# An antibody Fv against a Rotaria SH3 domain-containing protein

The target is an SH3 domain-containing protein from Rotaria: MYSFIVQSLILLLTISATFQADNTVLCFQAAAILKCPSKSCSAIGYVRNEVSYPSDCFVIGKDPGFNSKYYRINLLDGGYGYVNSNYCSGNSYFC

The starting Fv, with its heavy and light chains each numbered sequentially: VH: QVQLQQSGPRLVRPSQTLSLTCAISGDSSTSKVKLYSWIRQSPSRGLEWLGRTFLKVNLENEYAVSVKSRITVNPDTSRNQFTLQLNSVTPEDTALYYCARIKLPTDSRYFDYWGQGTLVTVSS VL: QSALTQPASVSGSPGQSITISCTGTSSDIGDNDNVTWYQQHPDKAPKVLLYYVNKRPSGVSSRFSGSKSGNTASLTISGLQAEDQADYHCSSLGSENRWVFGGGTKLTVL

The two are predicted to dock like this:
Amino acid sequence: MYSFIVQSLILLLTISATFQADNTVLCFQAAAILKCPSKSCSAIGYVRNEVSYPSDCFVIGKDPGFNSKYYRINLLDGGYGYVNSNYCSGNSYFC
Amino acid sequence: QVQLQQSGPRLVRPSQTLSLTCAISGDSSTSKVKLYSWIRQSPSRGLEWLGRTFLKVNLENEYAVSVKSRITVNPDTSRNQFTLQLNSVTPEDTALYYCARIKLPTDSRYFDYWGQGTLVTVSS
Amino acid sequence: QSALTQPASVSGSPGQSITISCTGTSSDIGDNDNVTWYQQHPDKAPKVLLYYVNKRPSGVSSRFSGSKSGNTASLTISGLQAEDQADYHCSSLGSENRWVFGGGTKLTVL
Repeated sequence: MYSFIVQSLILLLTISATFQADNTVLCFQAAAILKCPSKSCSAIGYVRNEVSYPSDCFVIGKDPGFNSKYYRINLLDGGYGYVNSNYCSGNSYFC
Repeated sequence: QVQLQQSGPRLVRPSQTLSLTCAISGDSSTSKVKLYSWIRQSPSRGLEWLGRTFLKVNLENEYAVSVKSRITVNPDTSRNQFTLQLNSVTPEDTALYYCARIKLPTDSRYFDYWGQGTLVTVSS
Repeated sequence: QSALTQPASVSGSPGQSITISCTGTSSDIGDNDNVTWYQQHPDKAPKVLLYYVNKRPSGVSSRFSGSKSGNTASLTISGLQAEDQADYHCSSLGSENRWVFGGGTKLTVL
């Protein structure tokens, strides 16, 4: 009972997010959502190809020899994850 | 079969704007996002990526640092085409210009379909 | 001026194996598996041979193989044939969806 309700809410939010223009990023390739803005950080989730995700801002990552923009993804639990801009694009501001 | 057909002038004078068009046909994919690039080739510098645009969505372009101040790529989803404009050209911009589609396999990207190439000469 | 360094030319005889190198930085090659090889015959657009260091698209001969060690990626062509005479280009996809290319290698089949 609760599993169906939670999955339906997640699906509805995902569908709704794909039609929003601002405060989202569109991911055009599958990629890890990282715990911190560096390719060495642990994966905490994944974005899917052709799906939009809520994101209010971006940061510049700290990888040596790598100048990389990471979108900060708003997670359902109220926390944040980071996805490299190689995989997603959108209208987002510097955090 | 996906085909990219290029058009535009082959001779441009220094300080003017180089302008090319790439028209896409035969791409029946239902993807809501399509990615394309302009690439040029010269004997002295080899292949040089210039920029990337999206069709079907209004997302920001990316440009090579070397041309960023002079380049504009304009997507036109309704005509299924995109253009290159390179301002203030010099003889160093003489090259064979290609448009290309970006293929997105797992973990990688490469150019799978290319236009026929347009040799643009910038004469001083 | 190319971000990636390739030899200008390589030659070999039919049946031999040859290797073409592509050297860059750790960010472009060493720590980056987005390495692609293209073959280009005269008056034609480039055609992909390998992507992600060593993966072959459908229809590409198993005579073409790729590897990477340190900051150098390598394309190996085994059982060299006359039609392999072409230019070969390596590329790497950097941050923010920006590609860099090697200067290209002309392969002559003797």

All structures and effects on binding described here are computed, and none has been tested experimentally.

## The heavy-chain loops and their light-chain neighbors

What does heavy L35K do to predicted affinity? It reduces it. Heavy Leu35, in CDR-H1, rests against target Phe28, and a charged lysine is probably a poor partner for that ring, though the variant cannot be placed reliably. The starting design remains the template, the best so far, on which each step builds.

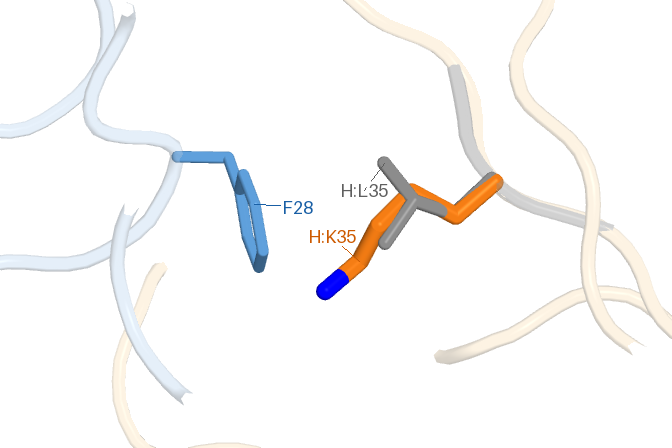
Heavy L35K is laid onto the earlier pose beside target Phe28, with the old side chain gray, the new one orange and the target blue. These views use one predicted model apiece and draw its polar contacts as dashes; the discussion ignores those that don't recur across predictions.

Does binding survive heavy K32R/T106D/R109N intact? No, it is predicted to weaken. In the template, heavy Lys32 lies against target Glu50, heavy Thr106 has no steady partner, and heavy Arg109 hydrogen-bonds to target Gln29 and the backbone of target Asn86. Asparagine may be too short to bridge those two, but an uncertain pose and simultaneous changes leave the cause open.

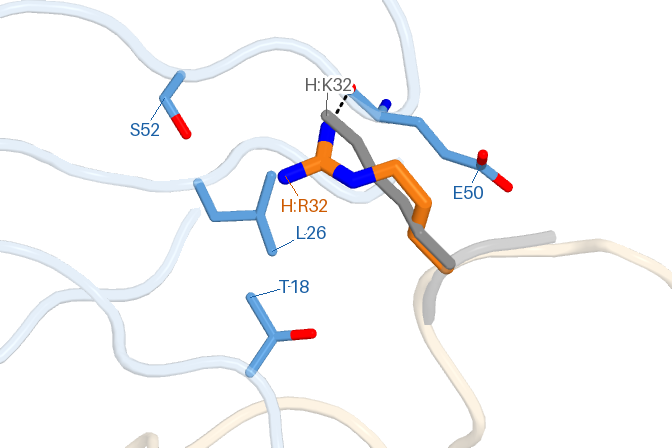
Heavy K32R is shown with target Thr18, Leu26, Glu50 and Ser52.

Does heavy S31M/S108R with light N97H loosen the hold on the target? Yes, the modeled hold is reduced. Methionine removes the hydroxyl of heavy Ser31, which hydrogen-bonds to target Glu50. Heavy Ser108 and light Asn97 bond through their backbones to target Gln29 and Asn86, respectively, and larger side chains might disturb that fit. The new contacts are unresolved.

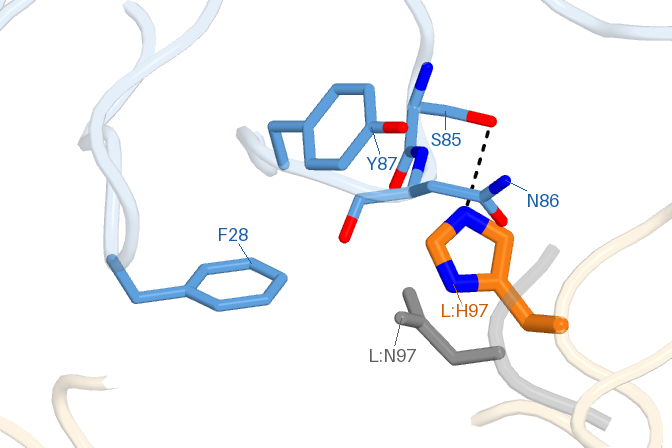
Light N97H is shown with target Phe28, Ser85, Asn86 and Tyr87.

Is heavy V33Y/E60L/D107Y a stronger or weaker binder than the template? Weaker, by prediction. Heavy Val33 only grazes target Phe28, heavy Asp107 grazes target Gln29, and heavy Glu60 makes no lasting contact. The step adds bulk and removes negative charge, but without a dependable pose the contacts do not explain the loss.

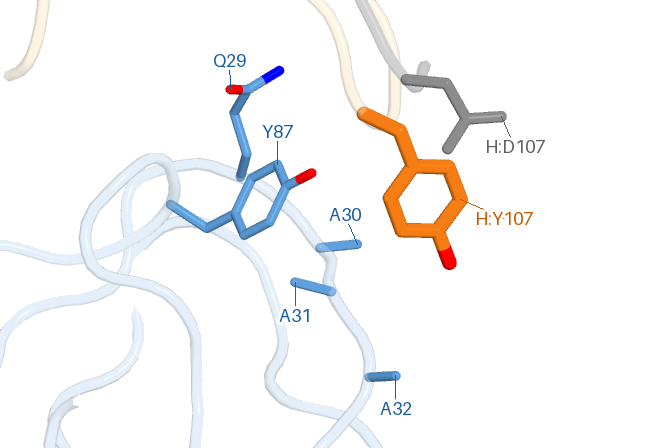
Heavy D107Y is shown with target Gln29 through Ala32 and Tyr87.

## CDR-L3, CDR-H2 and the surrounding loops

Does light S95G give better affinity than the template has? No, predicted affinity is about equal, and serine stays. Light Ser95, in CDR-L3, just brushes target Phe66, Asn67, Ser68 and Asn86. The glycine variant's pose is uncertain, but the outcome suggests that the serine side chain contributes little.

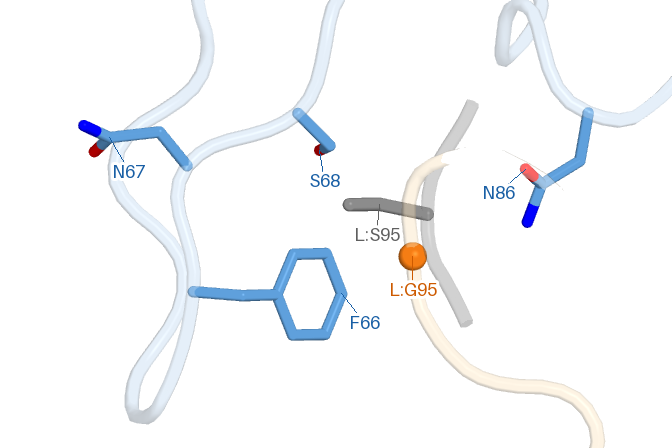
Light S95G is shown with target Phe66, Asn67, Ser68 and Asn86.

What does heavy F54V do to affinity? It lowers it in the prediction. Heavy Phe54, in CDR-H2, sits against target Phe28. Valine is also hydrophobic but much smaller, so it probably cannot cover the same surface, although no reliable pose confirms this.

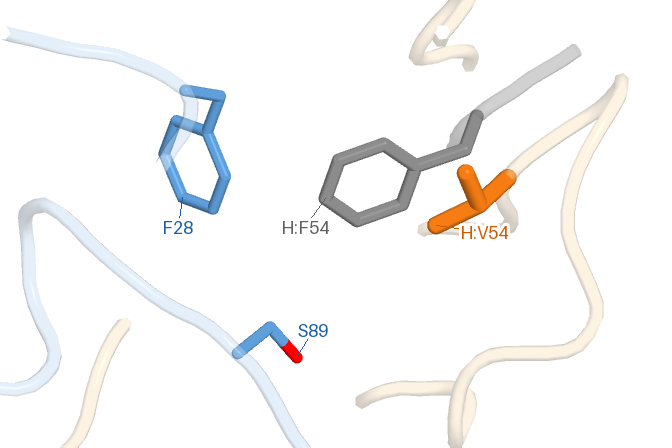
Heavy F54V is shown with target Phe28 and Ser89.

Does binding come through heavy K32F/F54N/S108D intact? No, it is expected to weaken. The step removes the positive charge of heavy Lys32 beside target Glu50 and the ring of heavy Phe54 beside target Phe28. It also puts an acid where heavy Ser108 bonds to target Gln29. Any of these could hurt, and the variant's placement is unclear.

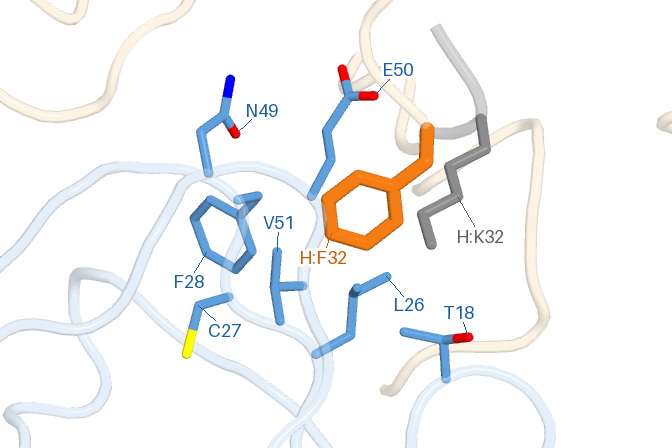
Heavy K32F is laid onto the earlier pose among target residues including Leu26, Phe28 and Glu50.

Does heavy V57L/R109L with light D31M reduce the binder's hold? Yes, the computed hold is weaker, so the starting design is still the template. Heavy Val57 has no steady contact, and light Asp31 bonds through its backbone to target Lys39. Leucine cannot replace the side-chain hydrogen bonds from heavy Arg109 to target Gln29 and Asn86, a plausible cost, though the new pose is uncertain.

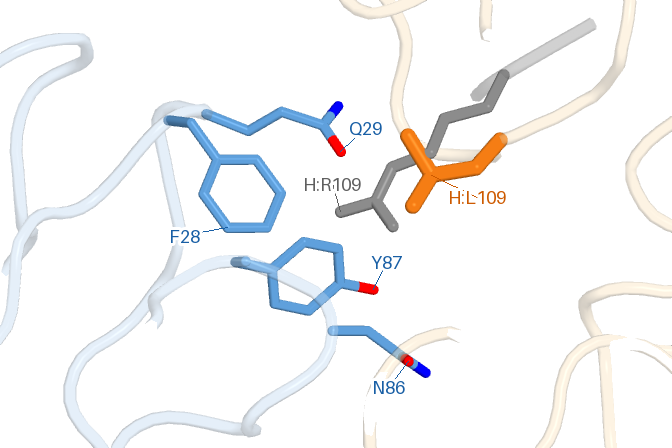
Heavy R109L is shown with target Phe28, Gln29, Asn86 and Tyr87.

## The light-chain loops around target Phe66

Is light S95Y a stronger or weaker binder than the template? It is predicted to be stronger, and it becomes the template. Where serine only skimmed the surface, light Tyr95 presses against target Lys39 and Asn84. The ring seems to fill space that serine and glycine cannot reach, and lysine's long hydrocarbon stem suits an aromatic neighbor.

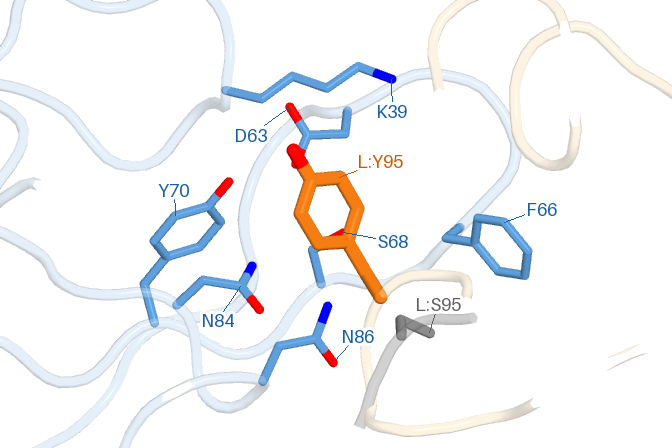
Light S95Y is shown with target residues including Lys39, Phe66 and Asn84.

Does light E96N improve on the template's affinity? Yes, predicted affinity is far better, and the change is kept. Light Glu96 made a backbone hydrogen bond to target Asn86, whereas light Asn96 leans on target Phe66. The backbone of light Tyr95 gains a bond to target Asn84, and heavy Val33 settles against target Phe28. The shorter, neutral side chain may let both chains seat better.

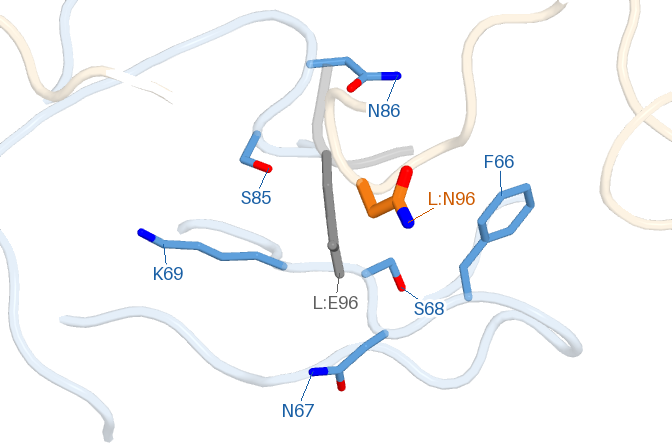
Light E96N is shown with target Phe66 through Lys69, Ser85 and Asn86.

What does light D28N/Y95S/N96E do to affinity? It greatly reduces predicted affinity, and the template stays. Light Ser95 touches target Phe66 and Ser68 but lacks tyrosine's contacts with target Lys39 and Asn84. Light Glu96 trades target Phe66 for its old bond to target Asn86. Light Ser27 and light residue 28 also lose touch with target Phe66, and heavy Val33 leaves target Phe28. Undoing both earlier gains probably explains the loss, leaving the effect of D28N unknown.

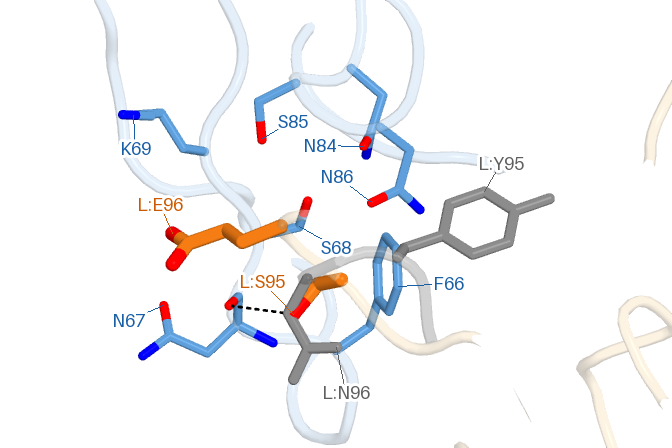
Light Y95S/N96E is shown with target residues including Phe66, Ser68, Asn84 and Asn86.

Does binding survive heavy F54W/D107N with light S27Q intact? No, modeled binding weakens sharply, and the changes are dropped. Heavy Trp54 still meets target Phe28 and Ser89, and heavy residue 107 still grazes target Gln29. Light Gln27 lies along target Pro64, Gly65 and Phe66 but loses serine's hydrogen bond to that proline's backbone. Heavy Val33 and Leu35 come off target Phe28, and heavy Leu104 comes off target Gln29. Added bulk may shift the binder, at a cost that new contacts with target Asn49 and Glu50 do not repay.

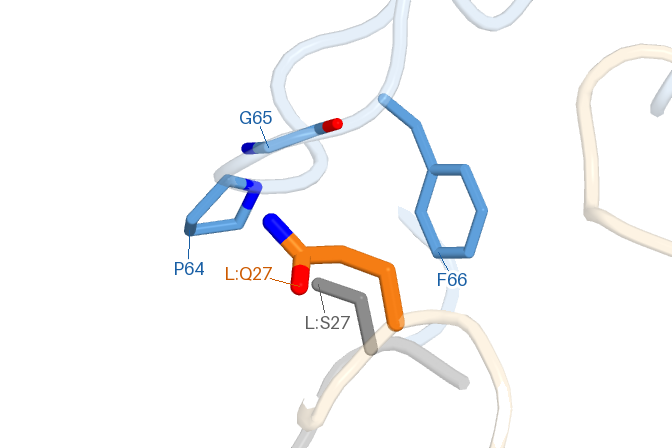
Light S27Q is shown with target Pro64, Gly65 and Phe66.

Does light Y95W loosen the hold on the target? No, the predicted hold is about the same, and tyrosine stays. Tryptophan keeps the contacts with target Lys39, Phe66 and Asn84, reaches target Asp63 and Tyr87, and hydrogen-bonds to target Tyr70. Either ring appears to serve, and the contacts do not explain why the wider reach brings no gain.

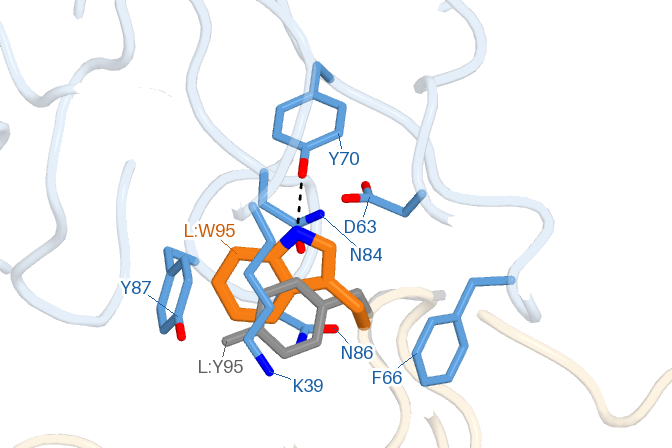
Light Y95W is shown with target residues including Lys39, Asp63, Tyr70 and Tyr87.

## CDR-H1 and CDR-H3 at target Glu50 and Gln29

Is heavy K32R/L104T/R109Q a stronger or weaker binder than the template? Stronger, in the prediction, and all three changes carry forward. Heavy Arg32 keeps lysine's contacts with target Glu50 and adds a salt bridge to it. Heavy Thr104 meets target Gln29 as leucine did, and heavy Gln109 preserves arginine's bonds to target Gln29 and Asn86, suggesting that these need no positive charge. Heavy Thr106 now nestles against target Ala30 and Tyr46, and heavy Ser31 regains its bond to target Glu50. No single change can take the credit, and K32R also appeared in an earlier, unfavorable combination.

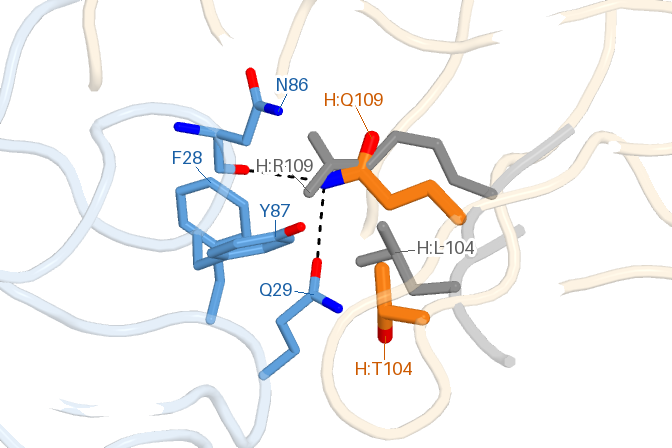
Heavy L104T/R109Q is shown with target Phe28, Gln29, Asn86 and Tyr87.

Does heavy T106D give better affinity than the template has? No, computed affinity is poorer, and threonine stays. Aspartate gives up the contacts with target Ala30 and Tyr46 for a backbone bond to target Gln29. Heavy Pro105 loses its own bond to that glutamine, and heavy Asp107 loses contacts with target Ala30 and Ala31, although heavy Val57 reaches target Leu26. A carboxylate probably suits this largely nonpolar spot less well than threonine, with its methyl group, and so unsettles the loop.

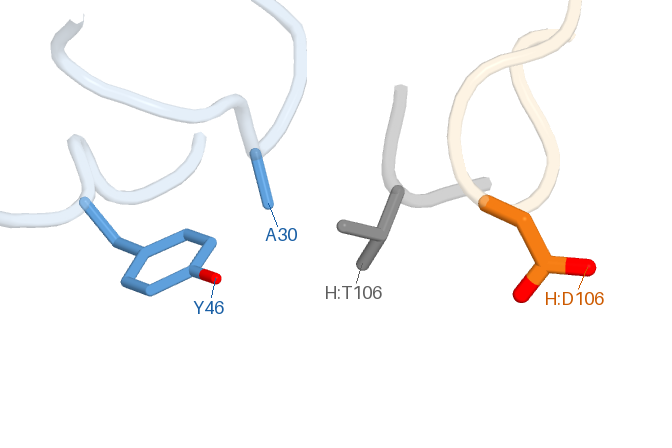
Heavy T106D is shown with target Ala30 and Tyr46.

## The whole interface

The best design carries heavy K32R/L104T/R109Q and light S95Y/E96N, and it is predicted to bind far better than the start, with a confidently modeled interface.

Its sequence: VH: QVQLQQSGPRLVRPSQTLSLTCAISGDSSTSRVKLYSWIRQSPSRGLEWLGRTFLKVNLENEYAVSVKSRITVNPDTSRNQFTLQLNSVTPEDTALYYCARIKTPTDSQYFDYWGQGTLVTVSS VL: QSALTQPASVSGSPGQSITISCTGTSSDIGDNDNVTWYQQHPDKAPKVLLYYVNKRPSGVSSRFSGSKSGNTASLTISGLQAEDQADYHCSSLGYNNRWVFGGGTKLTVL

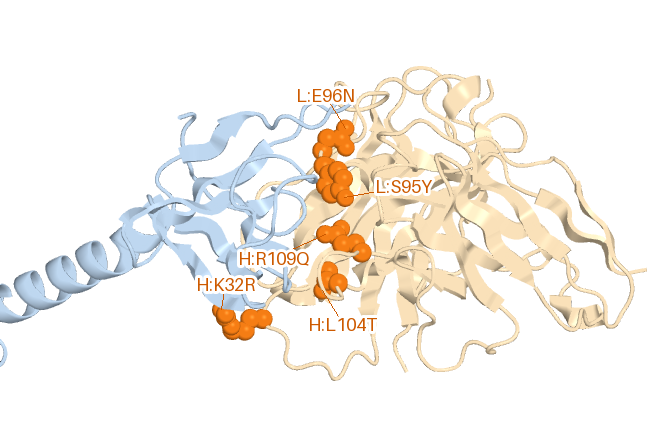
The final complex is shown with the target pale blue, the binder pale orange and the side chains that differ from the start as orange spheres.

What does this target want from a binder? The clearest evidence comes from single changes in CDR-L3. The predictions favor tyrosine or tryptophan at light 95, against target Lys39, Phe66 and Asn84, and strongly favor asparagine over glutamate at light 96. Next to these, light Asn97 hydrogen-bonds to target Ser85 and Asn86.

On the heavy chain, they favor a hydrophobic cluster of Val33, Leu35 and Phe54 around target Phe28, and threonine at 106 against target Ala30 and Tyr46. With support only from combined changes, they also favor arginine at heavy 32 facing target Glu50, and a long hydrogen-bonding side chain, such as glutamine, at heavy 109 between target Gln29 and Asn86.

The predictions argue against lysine at heavy 35, aspartate at heavy 106 and shrinking heavy Phe54 to valine. Less certainly, they disfavor asparagine or leucine at heavy 109, and added bulk that pulls the hydrophobic cluster away from target Phe28.